Interviewer: How does the starting antibody sit on its target, a DUF5678 domain-containing protein from a Gemmatimonadota bacterium?

Target: MDKDYVKEVIEGLGGAKVLMDEMDEYHEIVARMRKERPSLVERHPDKWVAMGQKGVLAIGDSMDEVLREVESQGLHGTDVVMDFLDTDPPLLIL

Starting Fv: VH: QVQLKQSGPGLVQPGGSLSITCTVSGFSLTDYGVHWVRQSPGKGLEWLGVIRPSGKTYYNTPFTSRLSINKDNSKSQVFFKMNSLQSNDTAIYYCARNEIRTLPGMGYWGQGTLVTVSA VL: DIQMTQSPVILSVSPGERVSFSCRASQSVDIFFHWYQQRTNGSPRLLIKYAVLDESGIPSRFSGSGSGTDFTLSINSVESEDIADYYCQQTFLRPYTFGAGTKLELK

Computed backbone of the complex, before any changes:
Amino acid sequence: MDKDYVKEVIEGLGGAKVLMDEMDEYHEIVARMRKERPSLVERHPDKWVAMGQKGVLAIGDSMDEVLREVESQGLHGTDVVMDFLDTDPPLLIL
Amino acid sequence: QVQLKQSGPGLVQPGGSLSITCTVSGFSLTDYGVHWVRQSPGKGLEWLGVIRPSGKTYYNTPFTSRLSINKDNSKSQVFFKMNSLQSNDTAIYYCARNEIRTLPGMGYWGQGTLVTVSA
Amino acid sequence: DIQMTQSPVILSVSPGERVSFSCRASQSVDIFFHWYQQRTNGSPRLLIKYAVLDESGIPSRFSGSGSGTDFTLSINSVESEDIADYYCQQTFLRPYTFGAGTKLELK
């Protein structure tokens, strides 16, 4: 892991006034996506998915379609974790 | 200079209650959360809970029925109270502050409070 | 809860030796991972924050590496004041769990 990259991430989060509660909630959604992803890839290969606090909110053929469905439910793209359900995902960089 | 100073050691009878005051200086409780962690031979270091700048609290699940964390921002004090102590609650109890205002990671620790639960 | 598994339980070394401490998380914690030092009768002391970043005032002989699930703390040349217990902690998900610790002791 690159120290300079990590410093920039941490400095950005501290400077953006991100609340600990919001970061905790985001991490819970990320963890849920990771847990459910293998099953989602099997059932919905090559689809976009939006995950929220209560589970999958939308699945579709494009990110725009999924975002519109999320917005129709009264949420914003910043309230969800978005992922493309390919069978060979890139390495997570964070 | 950031400091967290804890009230002194306690002897508690089984079934009794524990109260620890963490008095802070060098920062505002409206800017940083304060965590509570205990250390025992049986469980090692164990995160118990946190009080956020907003006053919102989160407790580790086994303690939700018997742990209460409160604060007084104007007095720079955080109050830890735990009820129904048993012998396996014997431990050193610490208060600790987030290292970074918005992110957890405990950069500053109190000196610890030894709590002994005995018959 | 995320389990943090430290190994080995005890490291016995002579001054000047290089040592490494291992910690494994039961699921990815990204960079929300920290190392602490605790000397006899002392409070825990933050050494390495966010897997790789040195805390202010920490000697340069300490370094952290890893991300996700596998993390390493290294001391490139052990000094006698480094004799202590070392703990890892994740802060990705509540409860913010610690490893059981590795004791560094002198041969």

Designer: The structures and outcomes here are all computed, with no binding measured experimentally. H: and L: mark heavy- and light-chain residues, numbered sequentially, and unprefixed residues are the target's. L:I31, L:Y50, L:V52, L:L53 and H:L103 cover a helical patch around V6 and I10. On the next helix, H:R52 and L:R94 pair with D21, D24 and E28, while L:D30 pairs with R34.

Interviewer: What happens with L:F32H and L:L53M?

Designer: The phenylalanine rests on H27, and the leucine on K3, V6 and K7. The modelled interface deteriorates sharply, leaving no reliable pose. A smaller, polar ring may pack less well, but either mutation could be responsible.

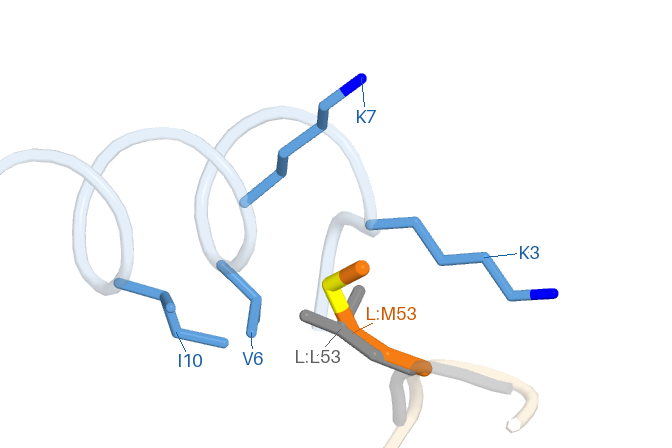
L:L53M near K3, V6, K7 and I10, with old side chains gray, new ones orange and target residues blue. These views use one predicted model apiece and draw its polar contacts as dashes; the text counts only contacts that most of the models share.

Interviewer: And H:R52L, L:F32L and L:Y50A?

Designer: The arginine forms salt bridges with D21 and D24, while the rings contact H27 and I10. Predicted affinity falls steeply, and placement is uncertain. Leucine cannot pair with acids, and both rings are gone.

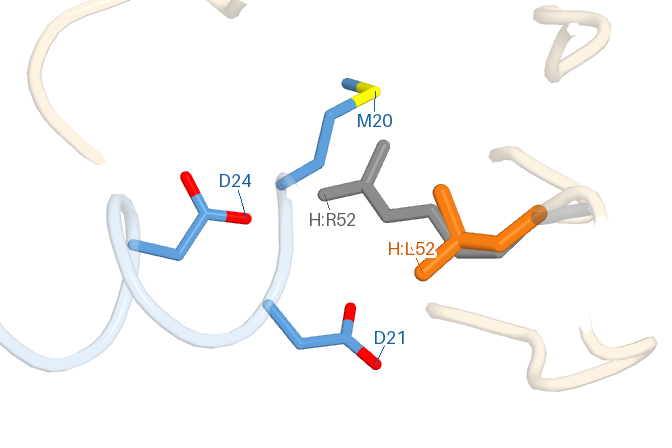
H:R52L overlaid on the earlier pose, near M20, D21 and D24.

Interviewer: What about L:D30N, L:Y50T and L:F92I?

Designer: The originals pair with R34, cover I10, and lie against H27 and V30, respectively. This mutant is strongly disfavored by the calculation. Without a dependable pose, I can only suspect the lost charge and aromatic surface.

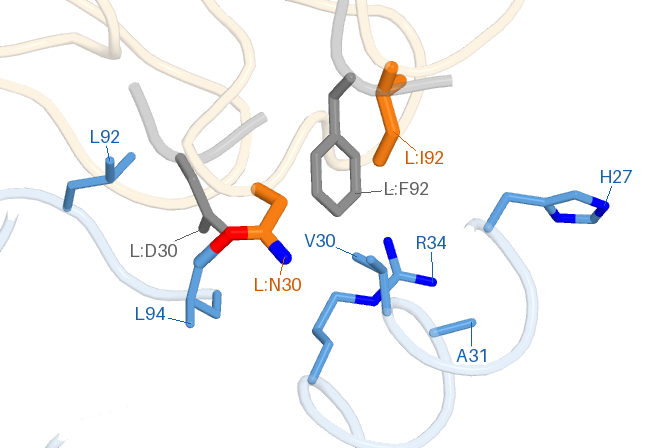
L:F92I and L:D30N near H27, V30 and R34.

Interviewer: How do L:D30E, L:F32S and L:L93K fare?

Designer: These replace R34's partner, the ring on H27, and a leucine against H27, E28 and A31. The set is predicted to be very harmful, with no convincing placement. Glutamate keeps the charge, but serine and lysine probably sacrifice hydrophobic packing.

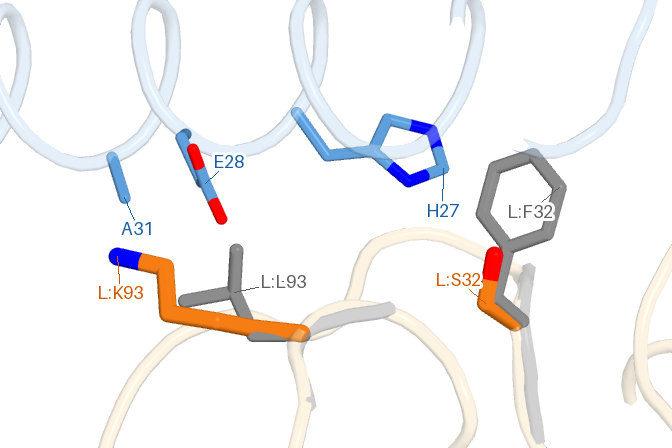
L:L93K and L:F32S overlaid on the earlier pose, near H27, E28 and A31.

Interviewer: What do L:S28P and L:A51V do?

Designer: The serine's backbone hydrogen-bonds to R34, and the alanine has no lasting contact. The modelled interface improves, making this the current lead. L:P28 leans on R34, L:V51 reaches M1, and L:I31 gains V9. Extra nonpolar contact or a stiffer loop could explain it.

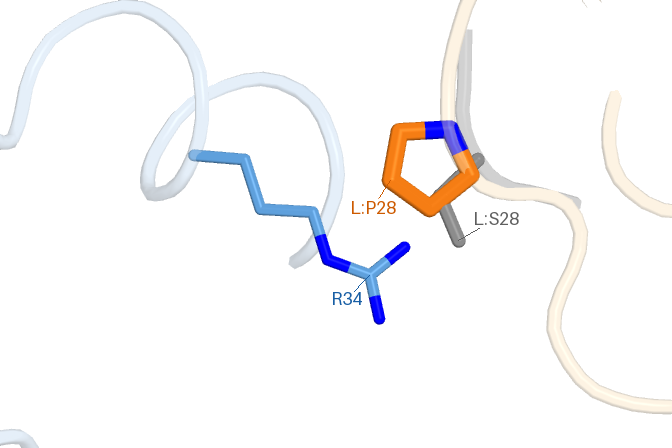
L:S28P beside R34.

Interviewer: From there, what about H:R101E, L:P28S and L:L53D?

Designer: The arginine grazes M20, the proline contacts R34, and the leucine covers K3, V6 and K7. Predicted affinity falls a long way, and no pose is trustworthy. Despite the nearby lysines, aspartate may be ill suited to covering V6.

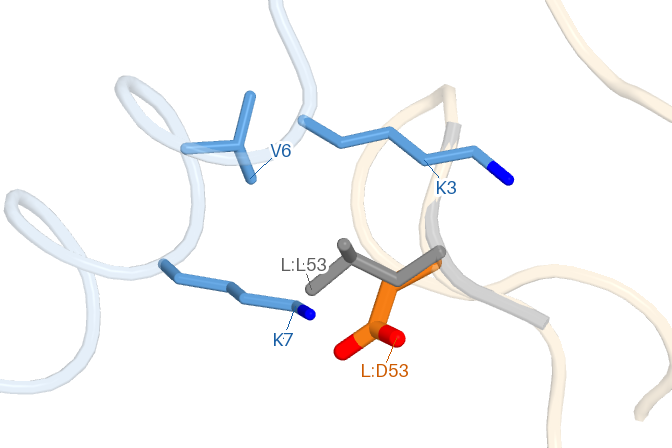
L:L53D overlaid on the earlier pose, near K3, V6 and K7.

Interviewer: And H:Y58N with L:F32W?

Designer: The tyrosine only brushes D21, and the phenylalanine now sits against L13 and H27. The pair is predicted to be harmless but no better, so the current lead stays. Tryptophan adds I10, M23 and a hydrogen bond to H27, and H:K56 pairs with D21. The contacts don't explain why nothing is gained.

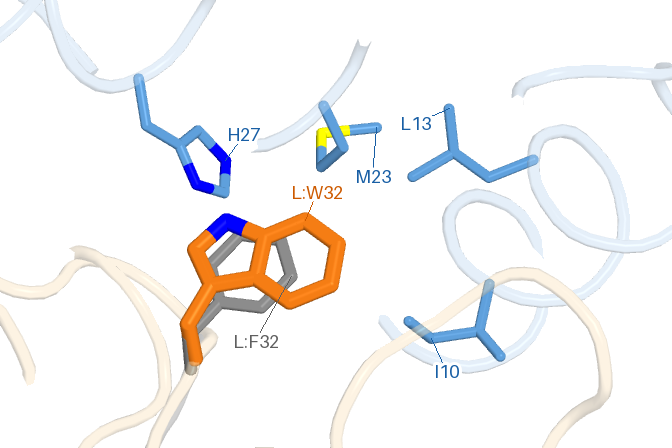
L:F32W among I10, L13, M23 and H27.

Interviewer: Suppose L:F32W comes with H:N98I and H:T102G.

Designer: Besides that ring on L13 and H27, this replaces an asparagine on M20 and a threonine skimming L13, G14, K17 and M20. Predicted affinity rises, and all are carried forward. Tryptophan contacts L13, M23, H27 and the target's L94, again hydrogen-bonding to H27. H:I98 has no stable contact, H:G102 makes only glancing ones, and L:I31 loses V6. Since tryptophan brought no gain with H:Y58N, the reshaped heavy-chain loop may contribute.

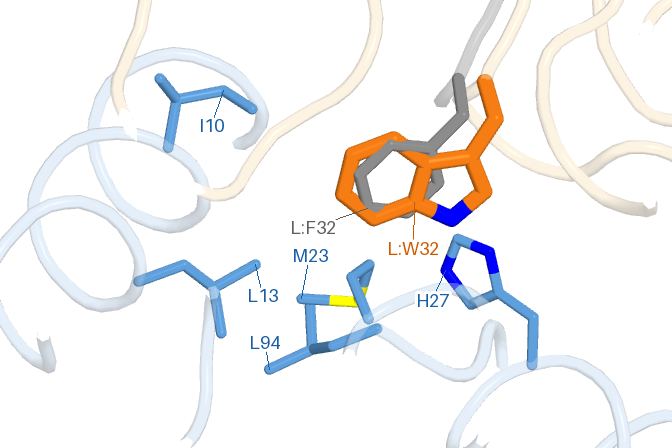
L:F32W among I10, L13, M23, H27 and L94.

Interviewer: What comes of H:G102R and L:Y96F?

Designer: The glycine lightly touches M20, D21 and M23, and the tyrosine hydrogen-bonds to D24. The modelled interface deteriorates badly. Arginine merely grazes the like-charged K17, and phenylalanine lacks the hydroxyl for D24. Either could be costly.

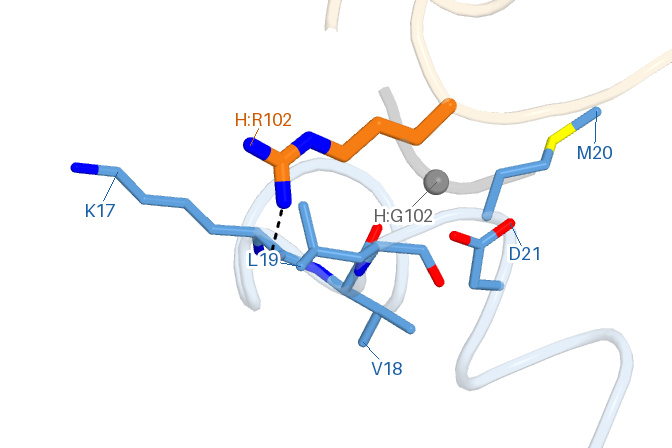
H:G102R near K17, M20 and D21.

Interviewer: How about H:Y58T, H:L103V and L:Y50R?

Designer: In the current lead, H:Y58 hydrogen-bonds to E25, H:L103 covers I10 and L13, and L:Y50 also meets I10. The calculation heavily disfavors this mutant and settles on no pose. A shorter side chain and a charged one probably serve that hydrophobic patch poorly.

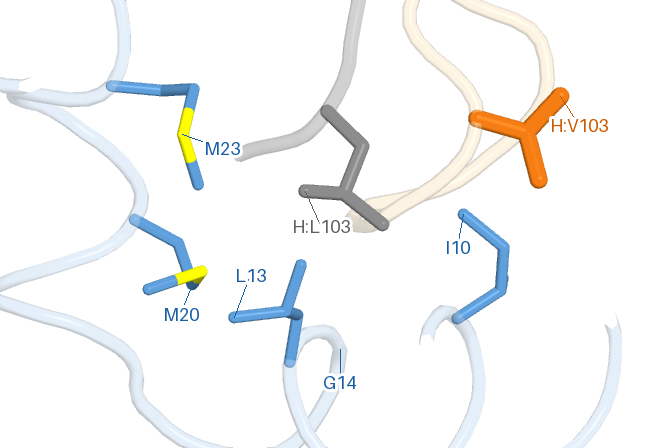
H:L103V overlaid on the earlier pose, near I10 and L13.

Interviewer: And H:G102R with L:P28S and L:W32F?

Designer: The glycine lies near M20, the proline now just brushes R34, and the tryptophan spans L13, M23, H27 and L94. Predicted affinity falls drastically, with no credible pose. Both light-chain residues were tolerated at the start, so the arginine or the combination may be responsible.

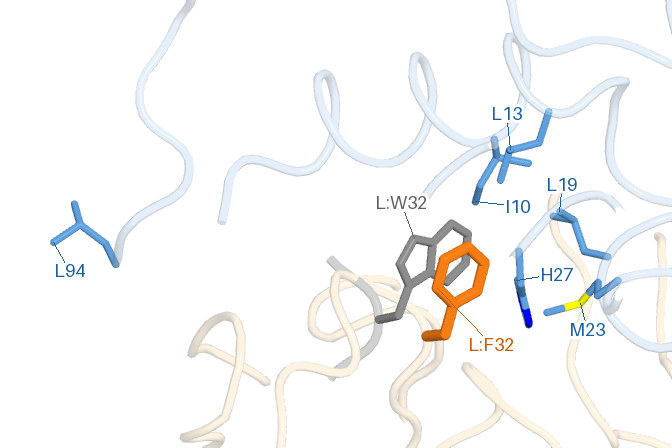
L:W32F near L13, M23 and H27.

Interviewer: What if L:L53M is paired with L:Y96F?

Designer: The leucine contacts V6 and K7, and the tyrosine bonds to D24. Together the mutations are predicted to be highly harmful. Methionine keeps those contacts and adds K3, but the D24 bond disappears, H:L103 loses L13, and L:I31 trades I10 for V6. Both L:Y96F mutants suffer, which suggests the hydroxyl matters without isolating it.

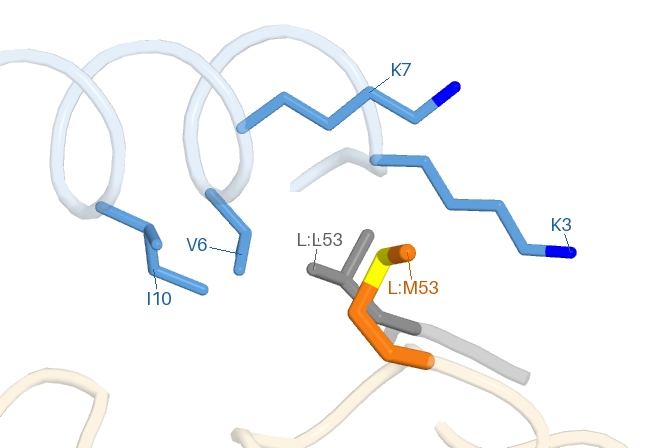
L:L53M near K3, V6, K7 and I10.

Interviewer: What about H:G102W, L:D30N and L:F92M?

Designer: These alter the glycine near M20, the salt bridge to R34, and the ring on H27, V30 and A31. The modelled interface deteriorates severely, and its geometry is uncertain. Tryptophan may crowd the loop, while asparagine gives up the charge.

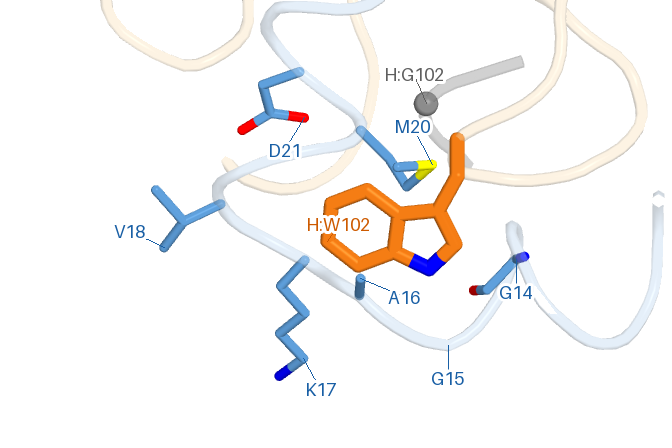
H:G102W overlaid on the earlier pose, near K17, V18 and M20.

Interviewer: How do H:I100L, H:R101E and H:G107A fare?

Designer: The isoleucine grazes I10, the arginine lies against K17, and the glycine makes no regular contact. This mutant is favored by the calculation and becomes the current lead. H:E101 rests on M20 and hydrogen-bonds to its backbone, the other new residues have no consistent contact, and L:D54 loses its salt bridge to K3. Removing a positive charge beside K17 may help, though H:R101E did not rescue its earlier mutant and is never tested alone.

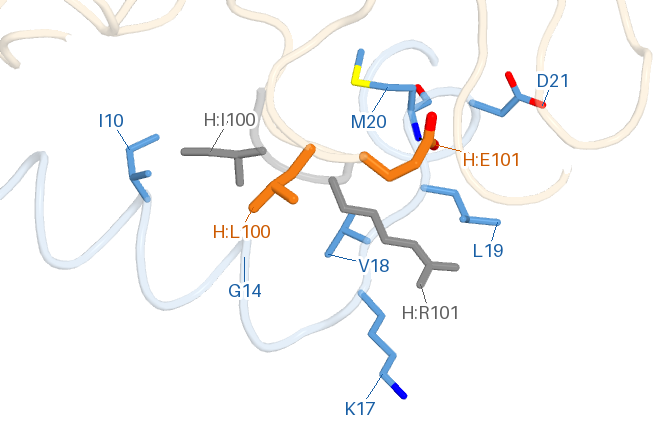
H:R101E and H:I100L near I10, K17 and M20.

Interviewer: Then H:L103Q and L:L93F?

Designer: One leucine covers I10 and L13, the other H27, E28 and A31. Predicted affinity falls sharply. Glutamine only skims I10 and M20, phenylalanine only D24, and L:R94 loses its salt bridge to E28. Polarity at one site and bulk at the other may unseat the antibody.

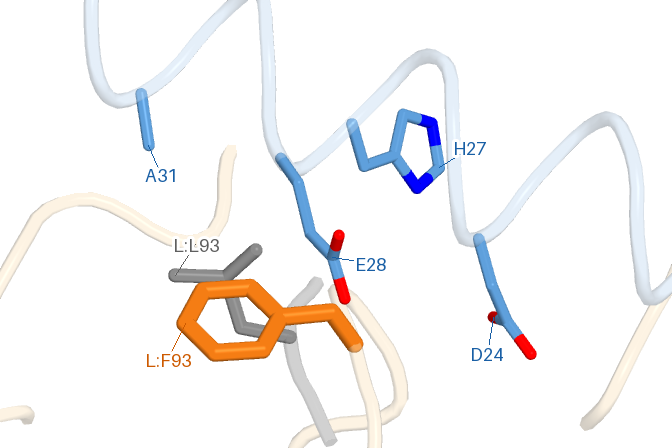
L:L93F near D24, H27, E28 and A31.

Interviewer: What happens with H:Y58F, L:I31V and L:F92H?

Designer: The tyrosine now hydrogen-bonds to D21, the isoleucine contacts M1 and V9, and the phenylalanine meets H27 and V30. These mutations are strongly disfavored by the calculation, which finds no firm pose. Small losses of hydrogen bonding and nonpolar surface may add up.

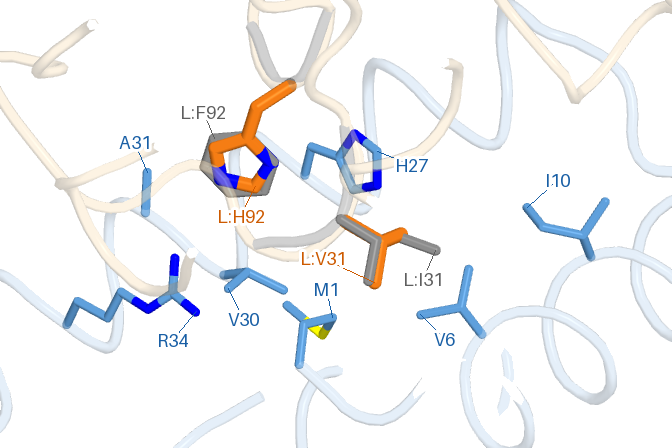
L:I31V and L:F92H overlaid on the earlier pose, near M1, H27 and V30.

Interviewer: And L:P28S, L:W32F and L:L93S?

Designer: The proline brushes R34, while the tryptophan and leucine both contact H27. The modelled interface deteriorates greatly, with no reliable placement. Shrinking both side chains around H27 plausibly removes too much packing.

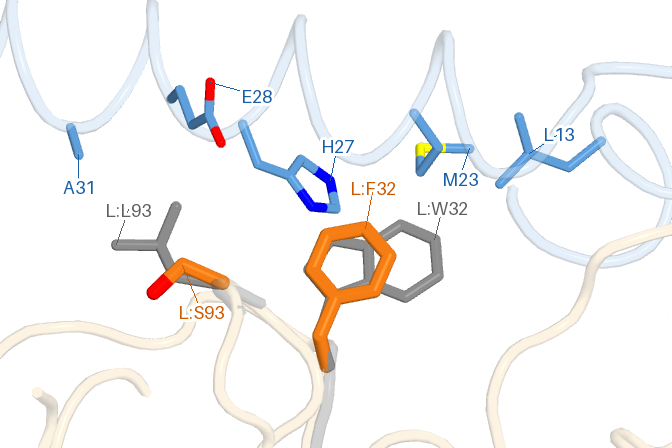
L:W32F and L:L93S overlaid on the earlier pose, near M23, H27 and E28.

Interviewer: What about H:G102S, L:D30R and L:L93D?

Designer: The glycine now makes a backbone hydrogen bond with V18, the aspartate pairs with R34, and the leucine lies on H27, E28 and A31. The combination is predicted to be very harmful, and the pose is unresolved. Like charges would face R34 and E28, so repulsion seems likely.

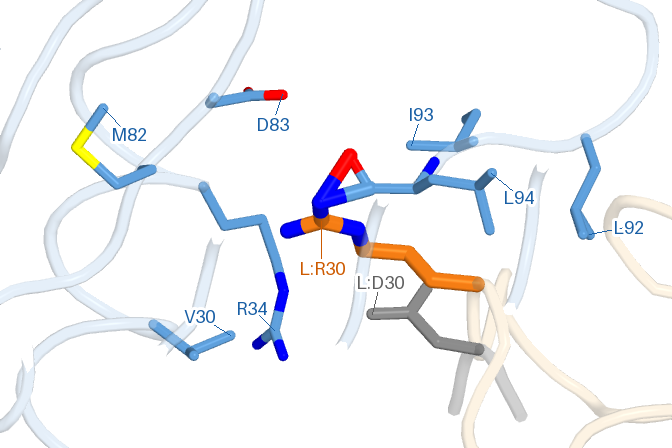
L:D30R near V30 and R34.

Interviewer: Which design comes out best overall?

Designer: The current lead, carrying L:S28P, L:A51V, L:F32W, H:N98I, H:T102G, H:I100L, H:R101E and H:G107A. Its modelled interface is confident and much improved over the start.

Final Fv: VH: QVQLKQSGPGLVQPGGSLSITCTVSGFSLTDYGVHWVRQSPGKGLEWLGVIRPSGKTYYNTPFTSRLSINKDNSKSQVFFKMNSLQSNDTAIYYCARIELEGLPGMAYWGQGTLVTVSA VL: DIQMTQSPVILSVSPGERVSFSCRASQPVDIWFHWYQQRTNGSPRLLIKYVVLDESGIPSRFSGSGSGTDFTLSINSVESEDIADYYCQQTFLRPYTFGAGTKLELK

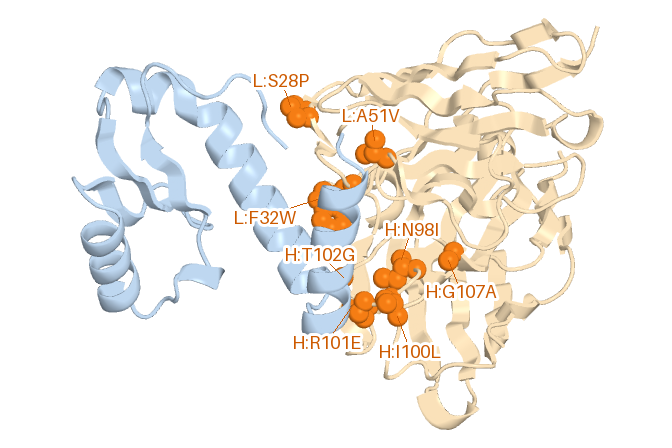
The final complex, with the target pale blue, the binder pale orange and changed side chains as orange spheres.

Interviewer: So what does this target want from a binder?

Designer: The predictions favor hydrophobic cover from M1 to L13, supplied by L:I31, L:Y50, L:V51, L:V52, L:L53 and H:L103. Around H27, they favor large aromatics at L:W32 and L:F92, with leucine at L:L93. Charged residues take complementary partners: H:R52 for D21 and D24, L:R94 for D24 and E28, and L:D30 for R34, with L:Y96's hydroxyl also bonding to D24. Near V18 and M20, they favor a loop whose H:E101 and H:G102 bond to the target's backbone.

Avoid shrinking the aromatics, putting polar groups on the hydrophobic patch, enlarging H:G102, or removing the partners of those charges. Because the mutations always come in groups, these single-position preferences remain inferences.